Researcher: The target is a putative transcriptional regulator from Salmonella enterica, possibly just one domain of it, and the binder is a nanobody, numbered sequentially along its chain.

Target sequence: MSEGFRNELEALAAPSREHRRLEAGVMKALLVQLCDGHYLSVAVMEILLGRKAQSIRQNYLKPMVDSKQLKLAFPNKPNSPKQGYTLS

Starting nanobody: EVQLVESGGGLVQPGGSLRLSCAASGFTFLAYSMAWFRQAPGKEREFVAESPLAPLTKYGASVVGRFTMSRDDSKNTVYLQMNSLRAEDTAVYYCAARRARELRGSPYYWGQGTLVTVSS

Here is the predicted structure of the unmutated complex.
Amino acid sequence: MSEGFRNELEALAAPSREHRRLEAGVMKALLVQLCDGHYLSVAVMEILLGRKAQSIRQNYLKPMVDSKQLKLAFPNKPNSPKQGYTLS
Amino acid sequence: EVQLVESGGGLVQPGGSLRLSCAASGFTFLAYSMAWFRQAPGKEREFVAESPLAPLTKYGASVVGRFTMSRDDSKNTVYLQMNSLRAEDTAVYYCAARRARELRGSPYYWGQGTLVTVSS
């Protein structure tokens, strides 16, 4: 991951780290934008968003995969430690 | 294909208000930064506002405090609420969109524009 790309993702996710609460629609938009054009693991999202991985997975990633807004790198291995999420 | 269709332009008196709309289609709306620009006769296109996501908005210095941009992500629509209008706000207003992840590197897609005239 290039320095410029990492800095872009960190800047994009800053509102989630800077505010205890964001509206669910804003969090969904952030996740769409973070996952656009590449796969991200929930571990990376935890760092970028400043939120617990379990919370991100339960409240956003699972519903967004179920509604096909996001897709899995390994759909046949949902608990893979290498699992990643992307915008289709 | 990407389409941006502005509406709501018209004639308004100084001190008045007007609300512009831009309906977007042909792309994943949540992945795009939405923007407003304007161009007065004989002038270069001027930045008005940009919002990569709903609570984050940057405004041009000439409009800050008077204009408010908002997004309705459920309708793929952005709005520009223009208050305290002045003669210098007379321009064609353009809706624009670019991928939010690559703000600095992505070219804008442009709407056709809607004319706002502020005159007595």

What is the site like?

Modeller: It is largely helical. The target presents nonpolar residues such as Leu12, Val26, Ala29 and Val32 beside polar Glu8 and Gln33, with Pro15, Asp36 and His38 in loops and Leu87 on a strand. All the structures and binding outcomes here come from computation, and none is a measurement.

Researcher: The starting design has no reliable pose, so Ala100 in its CDR3 has no known partner. Is it true that A100K would leave binding unaffected?

Modeller: No, predicted binding drops. Lysine adds length and positive charge, but the pose stays uncertain, so no contact explains the loss. Ala100 stays.

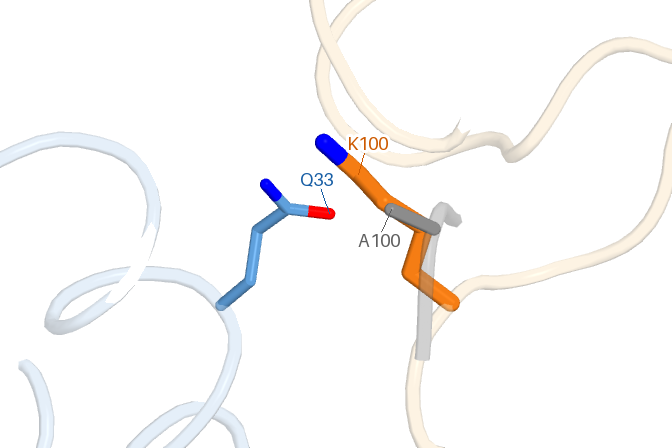
A100K near the target's Gln33, with the old side chain gray, the new one orange and target residues blue. Throughout, dashed lines are the polar contacts of just the one model drawn; the text goes by what most predictions agree on, which may be fewer bonds.

Researcher: The binder's Leu30, in CDR1, also has no defined contacts. Is L30F likely to make the nanobody stickier?

Modeller: No, it is predicted to be less sticky, and leucine stays. The aromatic ring offers more nonpolar surface without producing a dependable pose.

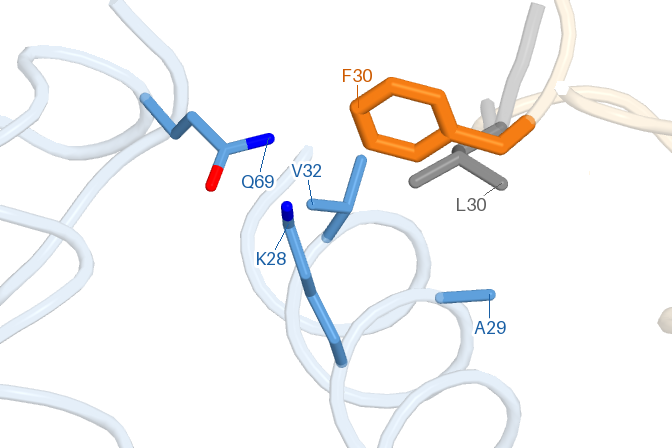
L30F with the target's Lys28, Ala29, Val32 and Gln69.

Researcher: Arg99 in the binder's CDR3 has no assignable partner either. After R99T, is binding more or less avid?

Modeller: Less avid, the prediction suggests, so the change is dropped. Threonine gives up arginine's charge and reach, though the placement is too uncertain to say which matters.

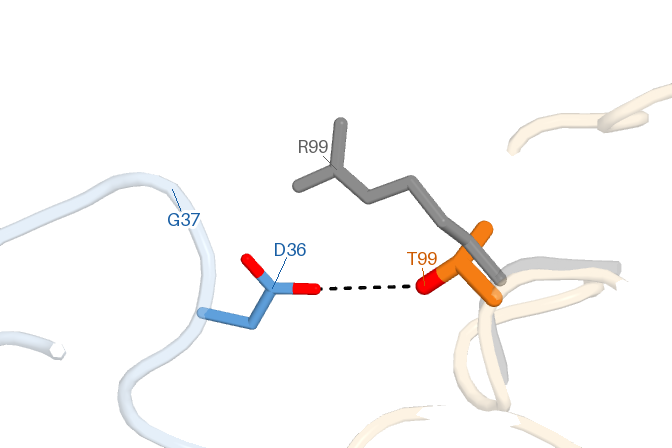
R99T with the target's Asp36 and Gly37.

Researcher: Assess whether R99Y, at that same unplaced arginine, damages binding.

Modeller: It does; modelled binding suffers, still without a clear pose. Tyrosine is large and can hydrogen bond, so bulk alone seems unable to replace arginine.

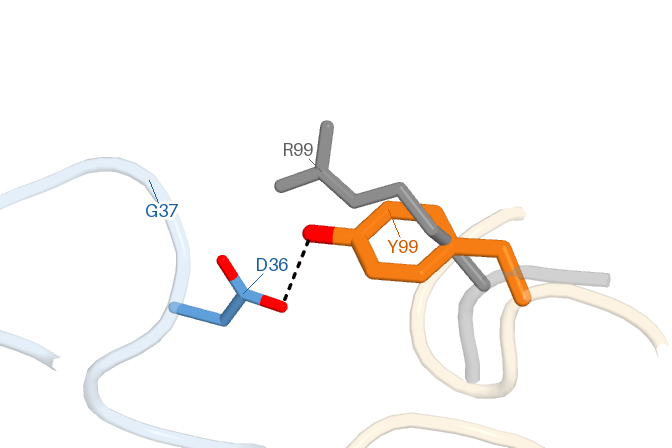
R99Y with the target's Asp36 and Gly37.

Researcher: Evaluate R99H there: better binder, worse binder, or equivalent?

Modeller: A worse binder by prediction, again with no settled pose. Histidine is mostly neutral at physiological pH, so all three replacements lose a long cationic side chain. That may be the common cause, and Arg99 stays.

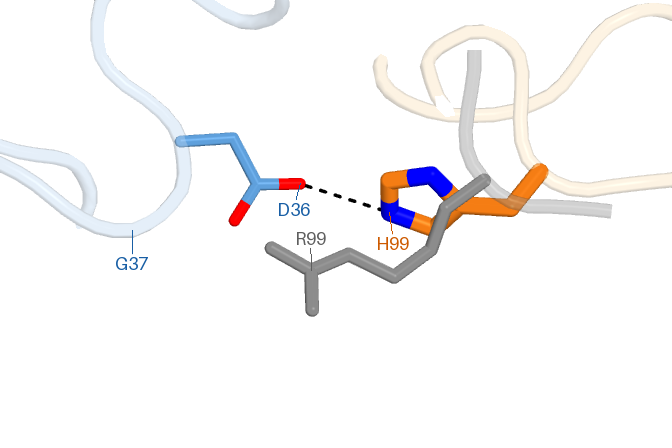
R99H with the target's Asp36 and Gly37.

Researcher: Back at the binder's Leu30, still without known partners, would L30W leave binding unaffected?

Modeller: No, computed binding falls and the pose remains unresolved. Both aromatics fare worse than leucine, hinting that this position suits something smaller. The starting sequence remains the working design.

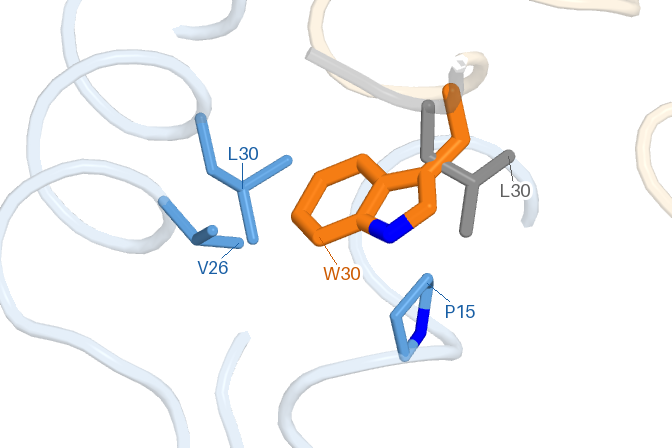
L30W, with the old binder laid onto the new pose, beside the target's Pro15, Val26 and Leu30.

Researcher: Pro55 in the binder's CDR2 has no established contacts. Is P55I likely to make it stickier?

Modeller: Yes, far stickier in the prediction. A credible pose appears, with Ile55 resting against the target's Val26. Isoleucine's branched hydrocarbon suits that nonpolar partner, and removing proline may also free the loop's backbone to fit. P55I enters the working design.

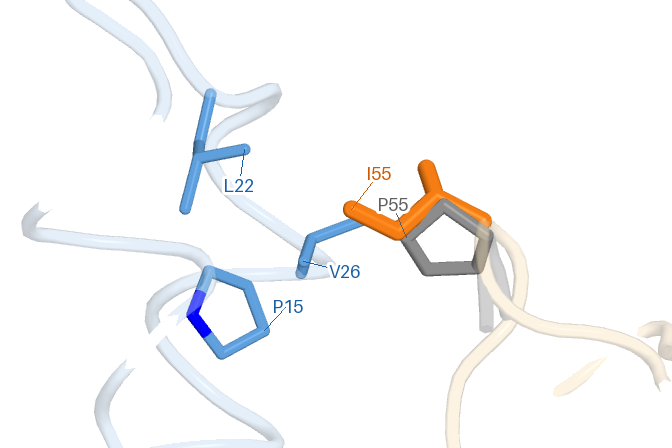
P55I with the target's Pro15, Leu22 and Val26.

Researcher: With the binder's Ile55 against the target's Val26, does I55Y make binding more or less avid?

Modeller: Much less avid, as modelled. Tyr55 still meets Val26, but the binder's Arg101 in CDR3 loses its contact with the target's Leu12. Perhaps the larger ring shifts a binder that is only loosely held elsewhere. Ile55 stays.

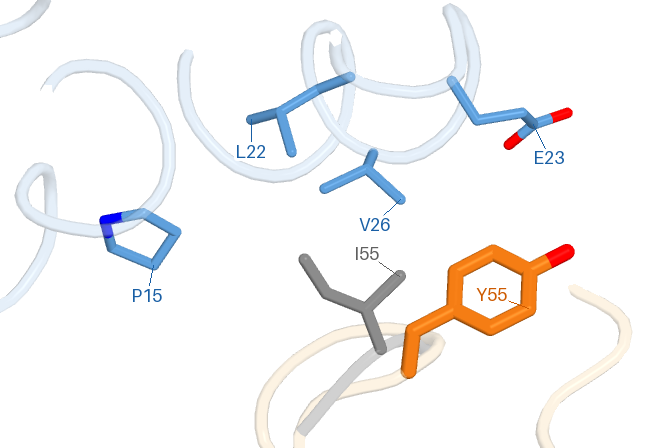
I55Y with the target's Pro15, Leu22, Glu23 and Val26.

Researcher: Ala31 in the binder's CDR1 just grazes the target's Val32, Gln33, Asp36 and Leu87. Assess whether A31I damages binding.

Modeller: It does; predicted binding suffers badly, and the pose becomes unreliable. Light contact with several neighbors need not mean spare room: alanine probably fits a gap too tight for isoleucine. The working design keeps Ala31.

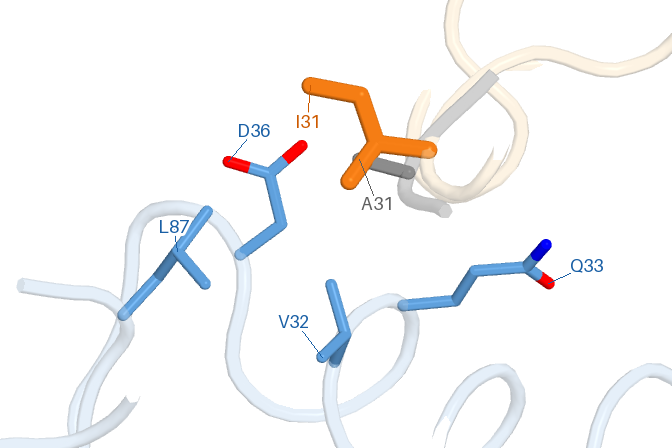
A31I with the target's Val32, Gln33, Asp36 and Leu87.

Researcher: Pro52 in the binder's CDR2 hydrogen bonds through its backbone to the target's Gln33. Evaluate P52R: better, worse, or equivalent?

Modeller: A far better binder by prediction. Arg52 keeps that backbone bond, adds side-chain hydrogen bonds to the target's Gln33 and the backbone of its Leu12, and lies against both. The binder's Leu53 also gains contact with the target's Pro15. Arginine's long stem and multiple hydrogen-bond donors plausibly let it tie two parts of the site together. P52R joins P55I in the working design.

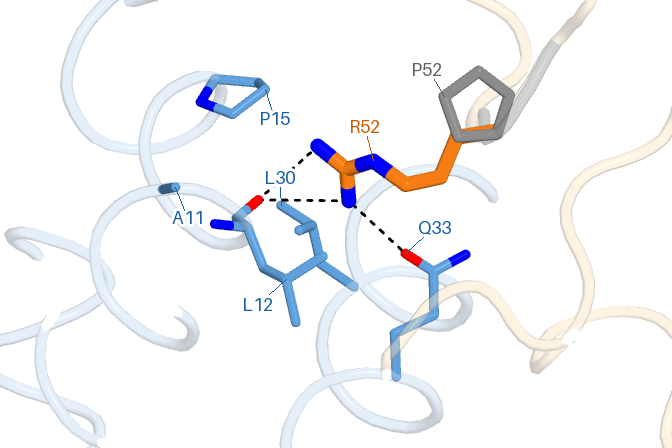
P52R with the target's Ala11, Leu12, Pro15, Leu30 and Gln33.

Researcher: On this background, the binder's Ile55 still contacts the target's Val26. Is it true that I55Y would leave binding unaffected?

Modeller: Yes, predicted binding is essentially unaffected. Tyr55 touches the target's Glu23 and Val26, while the binder's Leu53 reaches Val26 and its Glu102 backbone bonds to the target's Glu8. The same change is costly alongside Pro52, so Arg52 may steady the binder enough to tolerate the ring. With no clear gain, Ile55 stays.

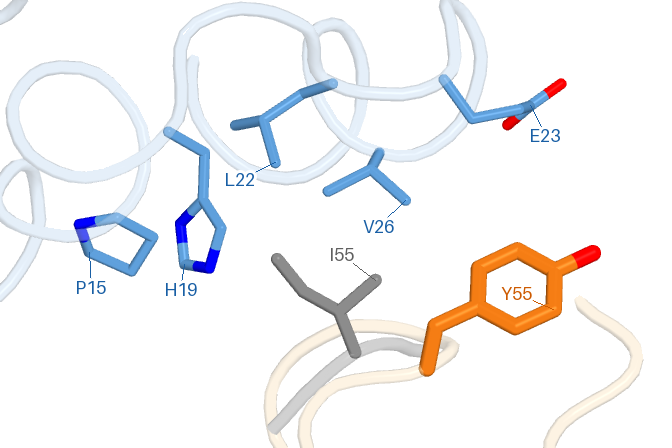
I55Y with the target's Pro15, His19, Leu22, Glu23 and Val26.

Researcher: Ala54 in the binder's CDR2 only brushes the target's Val26. Is A54M likely to make it stickier?

Modeller: No, modelled binding is about unchanged, so alanine stays. Met54 and the binder's Leu53 both settle against Val26. Ile55 already covers that residue, which may leave little to gain from more nonpolar contact.

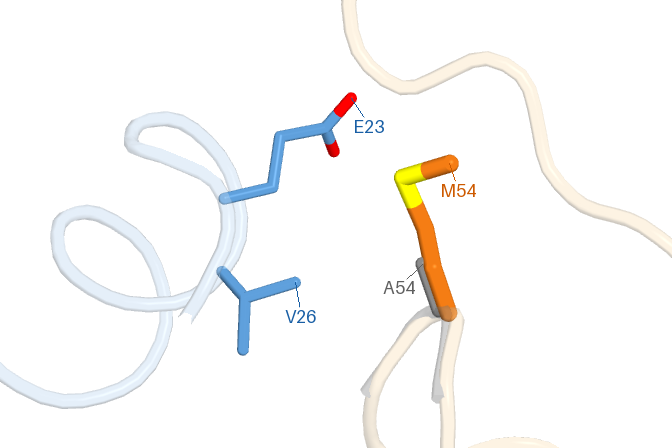
A54M with the target's Glu23 and Val26.

Researcher: The binder's Arg52 contacts and hydrogen bonds to the target's Leu12 and Gln33. After R52L, is binding more or less avid?

Modeller: Far less avid, the prediction indicates, and no trustworthy pose remains. Leucine offers nonpolar surface but is shorter and has no side-chain donors, so it presumably cannot bridge those partners. Arg52 stays.

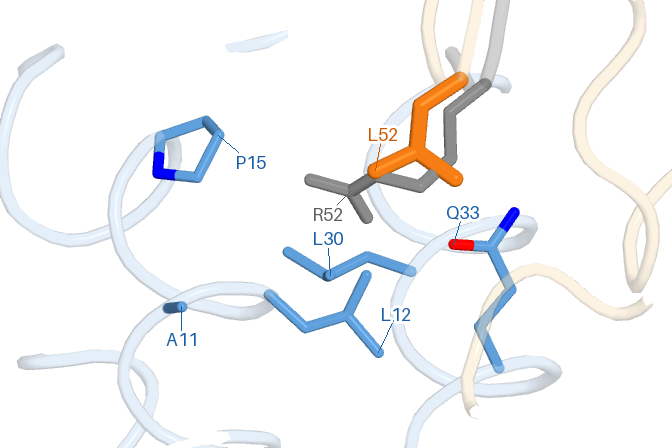
R52L with the target's Ala11, Leu12, Pro15, Leu30 and Gln33.

Researcher: Leu56 in the binder's CDR2 makes slight contact with the target's Pro15. Assess whether L56I damages binding.

Modeller: It doesn't; computed binding is stable. Ile56 sits more fully against Pro15, but the two side chains are so alike in size and chemistry that either probably serves. The working design keeps leucine.

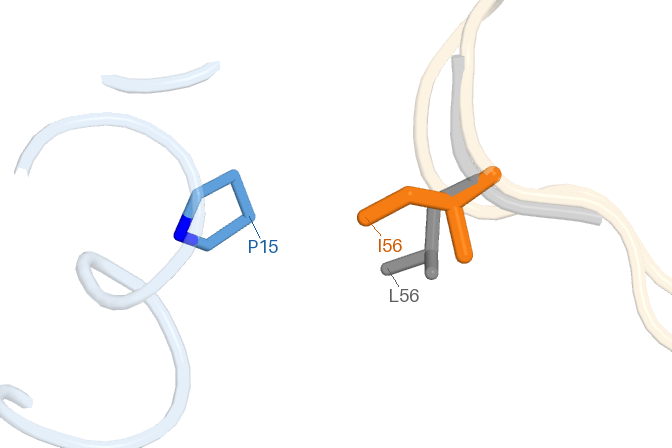
L56I with the target's Pro15.

Researcher: Leu103 in the binder's CDR3 leans on the target's Leu12. Evaluate L103I: better, worse, or equivalent?

Modeller: Equivalent, by prediction. Ile103 trades Leu12 for the target's Glu8, touching it and hydrogen bonding to it through the backbone. The binder's Glu102 backbone also bonds to Glu8, and its Leu53 meets the target's Val26. Gains and losses may cancel, and Leu103 stays.

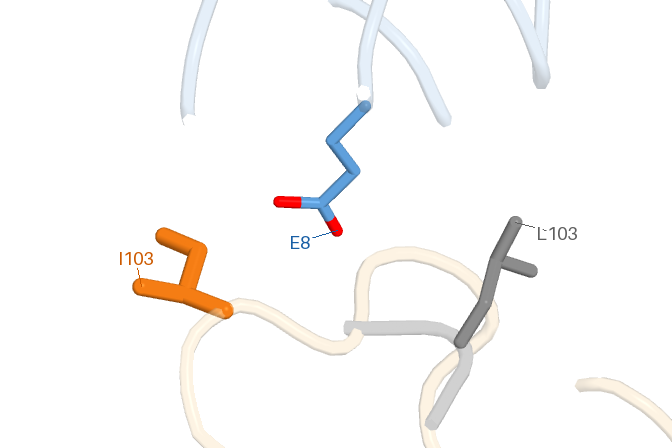
L103I, with the old binder laid onto the new pose, beside the target's Glu8.

Researcher: The binder's Leu30 now lies against the target's Lys28, Ala29 and Val32, with a backbone hydrogen bond to Gln33. Would L30V leave binding unaffected?

Modeller: Yes, it is essentially unaffected in the model. Val30 loses Lys28 but keeps the rest, suggesting that a compact aliphatic group on Ala29 and Val32 is enough. That fits the poorer showing of the aromatics, although those are changes to the starting sequence. Leucine is retained.

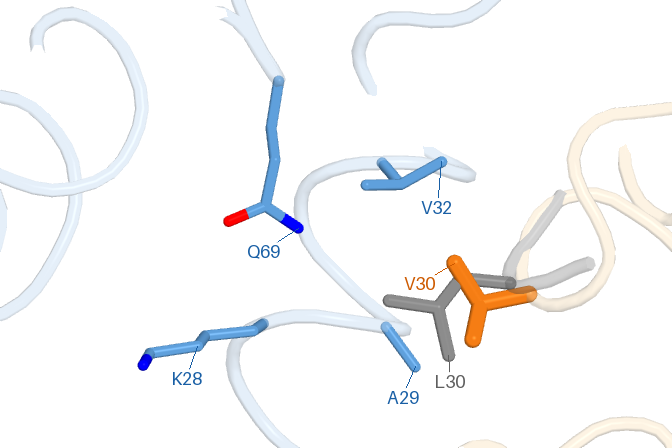
L30V with the target's Lys28, Ala29, Val32 and Gln69.

Researcher: At the binder's Arg52, which links the target's Leu12 and Gln33, is R52W likely to make it stickier?

Modeller: No, it is predicted to be much less sticky. Trp52 retains only the backbone bond to Gln33. Its rigid ring has a single donor and probably cannot reach where arginine does. The change is dropped.

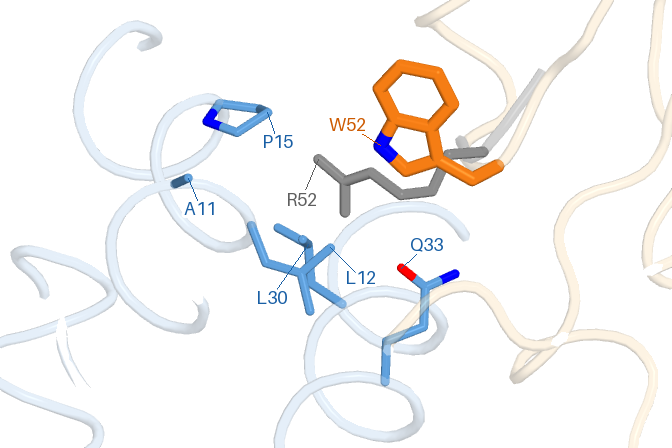
R52W with the target's Ala11, Leu12, Pro15, Leu30 and Gln33.

Researcher: R52K keeps a positive charge at that same link between Leu12 and Gln33. Is binding more or less avid?

Modeller: Much less avid in the prediction. Lys52 keeps just the backbone bond to Gln33, and the binder's Leu53 comes away from the target's Pro15. Charge alone appears insufficient. Like proline, leucine and tryptophan, lysine lacks the flat guanidinium group that can bond in several directions at once. Arg52 stays.

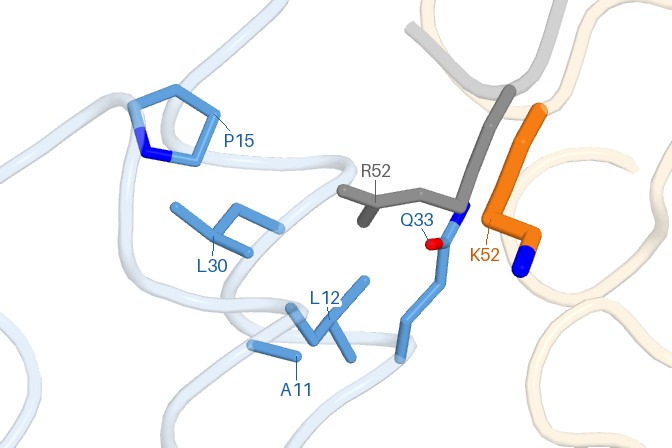
R52K with the target's Ala11, Leu12, Pro15, Leu30 and Gln33.

Researcher: Which design is best overall?

Modeller: P52R+P55I, which has a confidently modelled interface and is predicted to bind far better than the start.

Final sequence: EVQLVESGGGLVQPGGSLRLSCAASGFTFLAYSMAWFRQAPGKEREFVAESRLAILTKYGASVVGRFTMSRDDSKNTVYLQMNSLRAEDTAVYYCAARRARELRGSPYYWGQGTLVTVSS

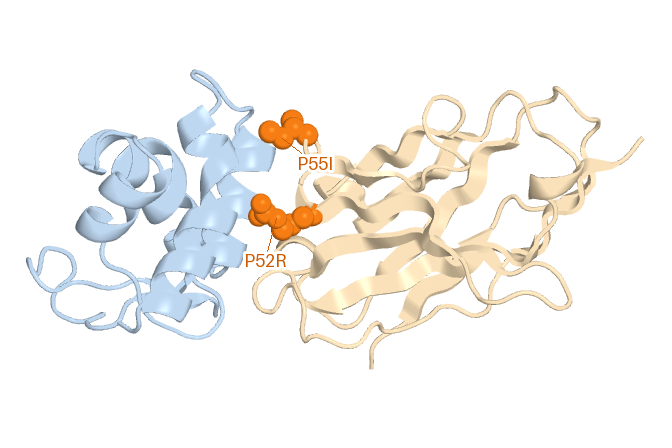
The whole final complex, with the target pale blue, the binder pale orange and the side chains changed by P52R+P55I as orange spheres.

Researcher: What does this target want from a binder?

Modeller: In CDR2, the predictions favor arginine at 52, bonding to the target's Gln33 and Leu12 backbone, beside a nonpolar patch. There the binder's Ile55 covers the target's Val26, and its Leu53 meets the target's Pro15, Ala29 and Leu30.

In CDR1, they favor leucine or valine at 30, against the target's Ala29 and Val32, and a small residue at 31. The binder's Thr28 adds contact with the target's Leu87.

In CDR3, they favor Arg99, whose salt bridge to the target's Asp36 may explain why neutral replacements fare worse, and alanine over lysine at 100, against the target's Gln33. The binder's Arg101 spans the target's Leu12, Gln33, Asp36 and His38 and bonds to the Asp36 backbone, though no change tests it directly.

The predictions argue against replacing Arg52 or Arg99, putting aromatics at 30, or enlarging 31. Tyrosine at 55 is tolerated only with Arg52 present, and the new contacts from changes at 54, 56 and 103 bring no clear predicted benefit.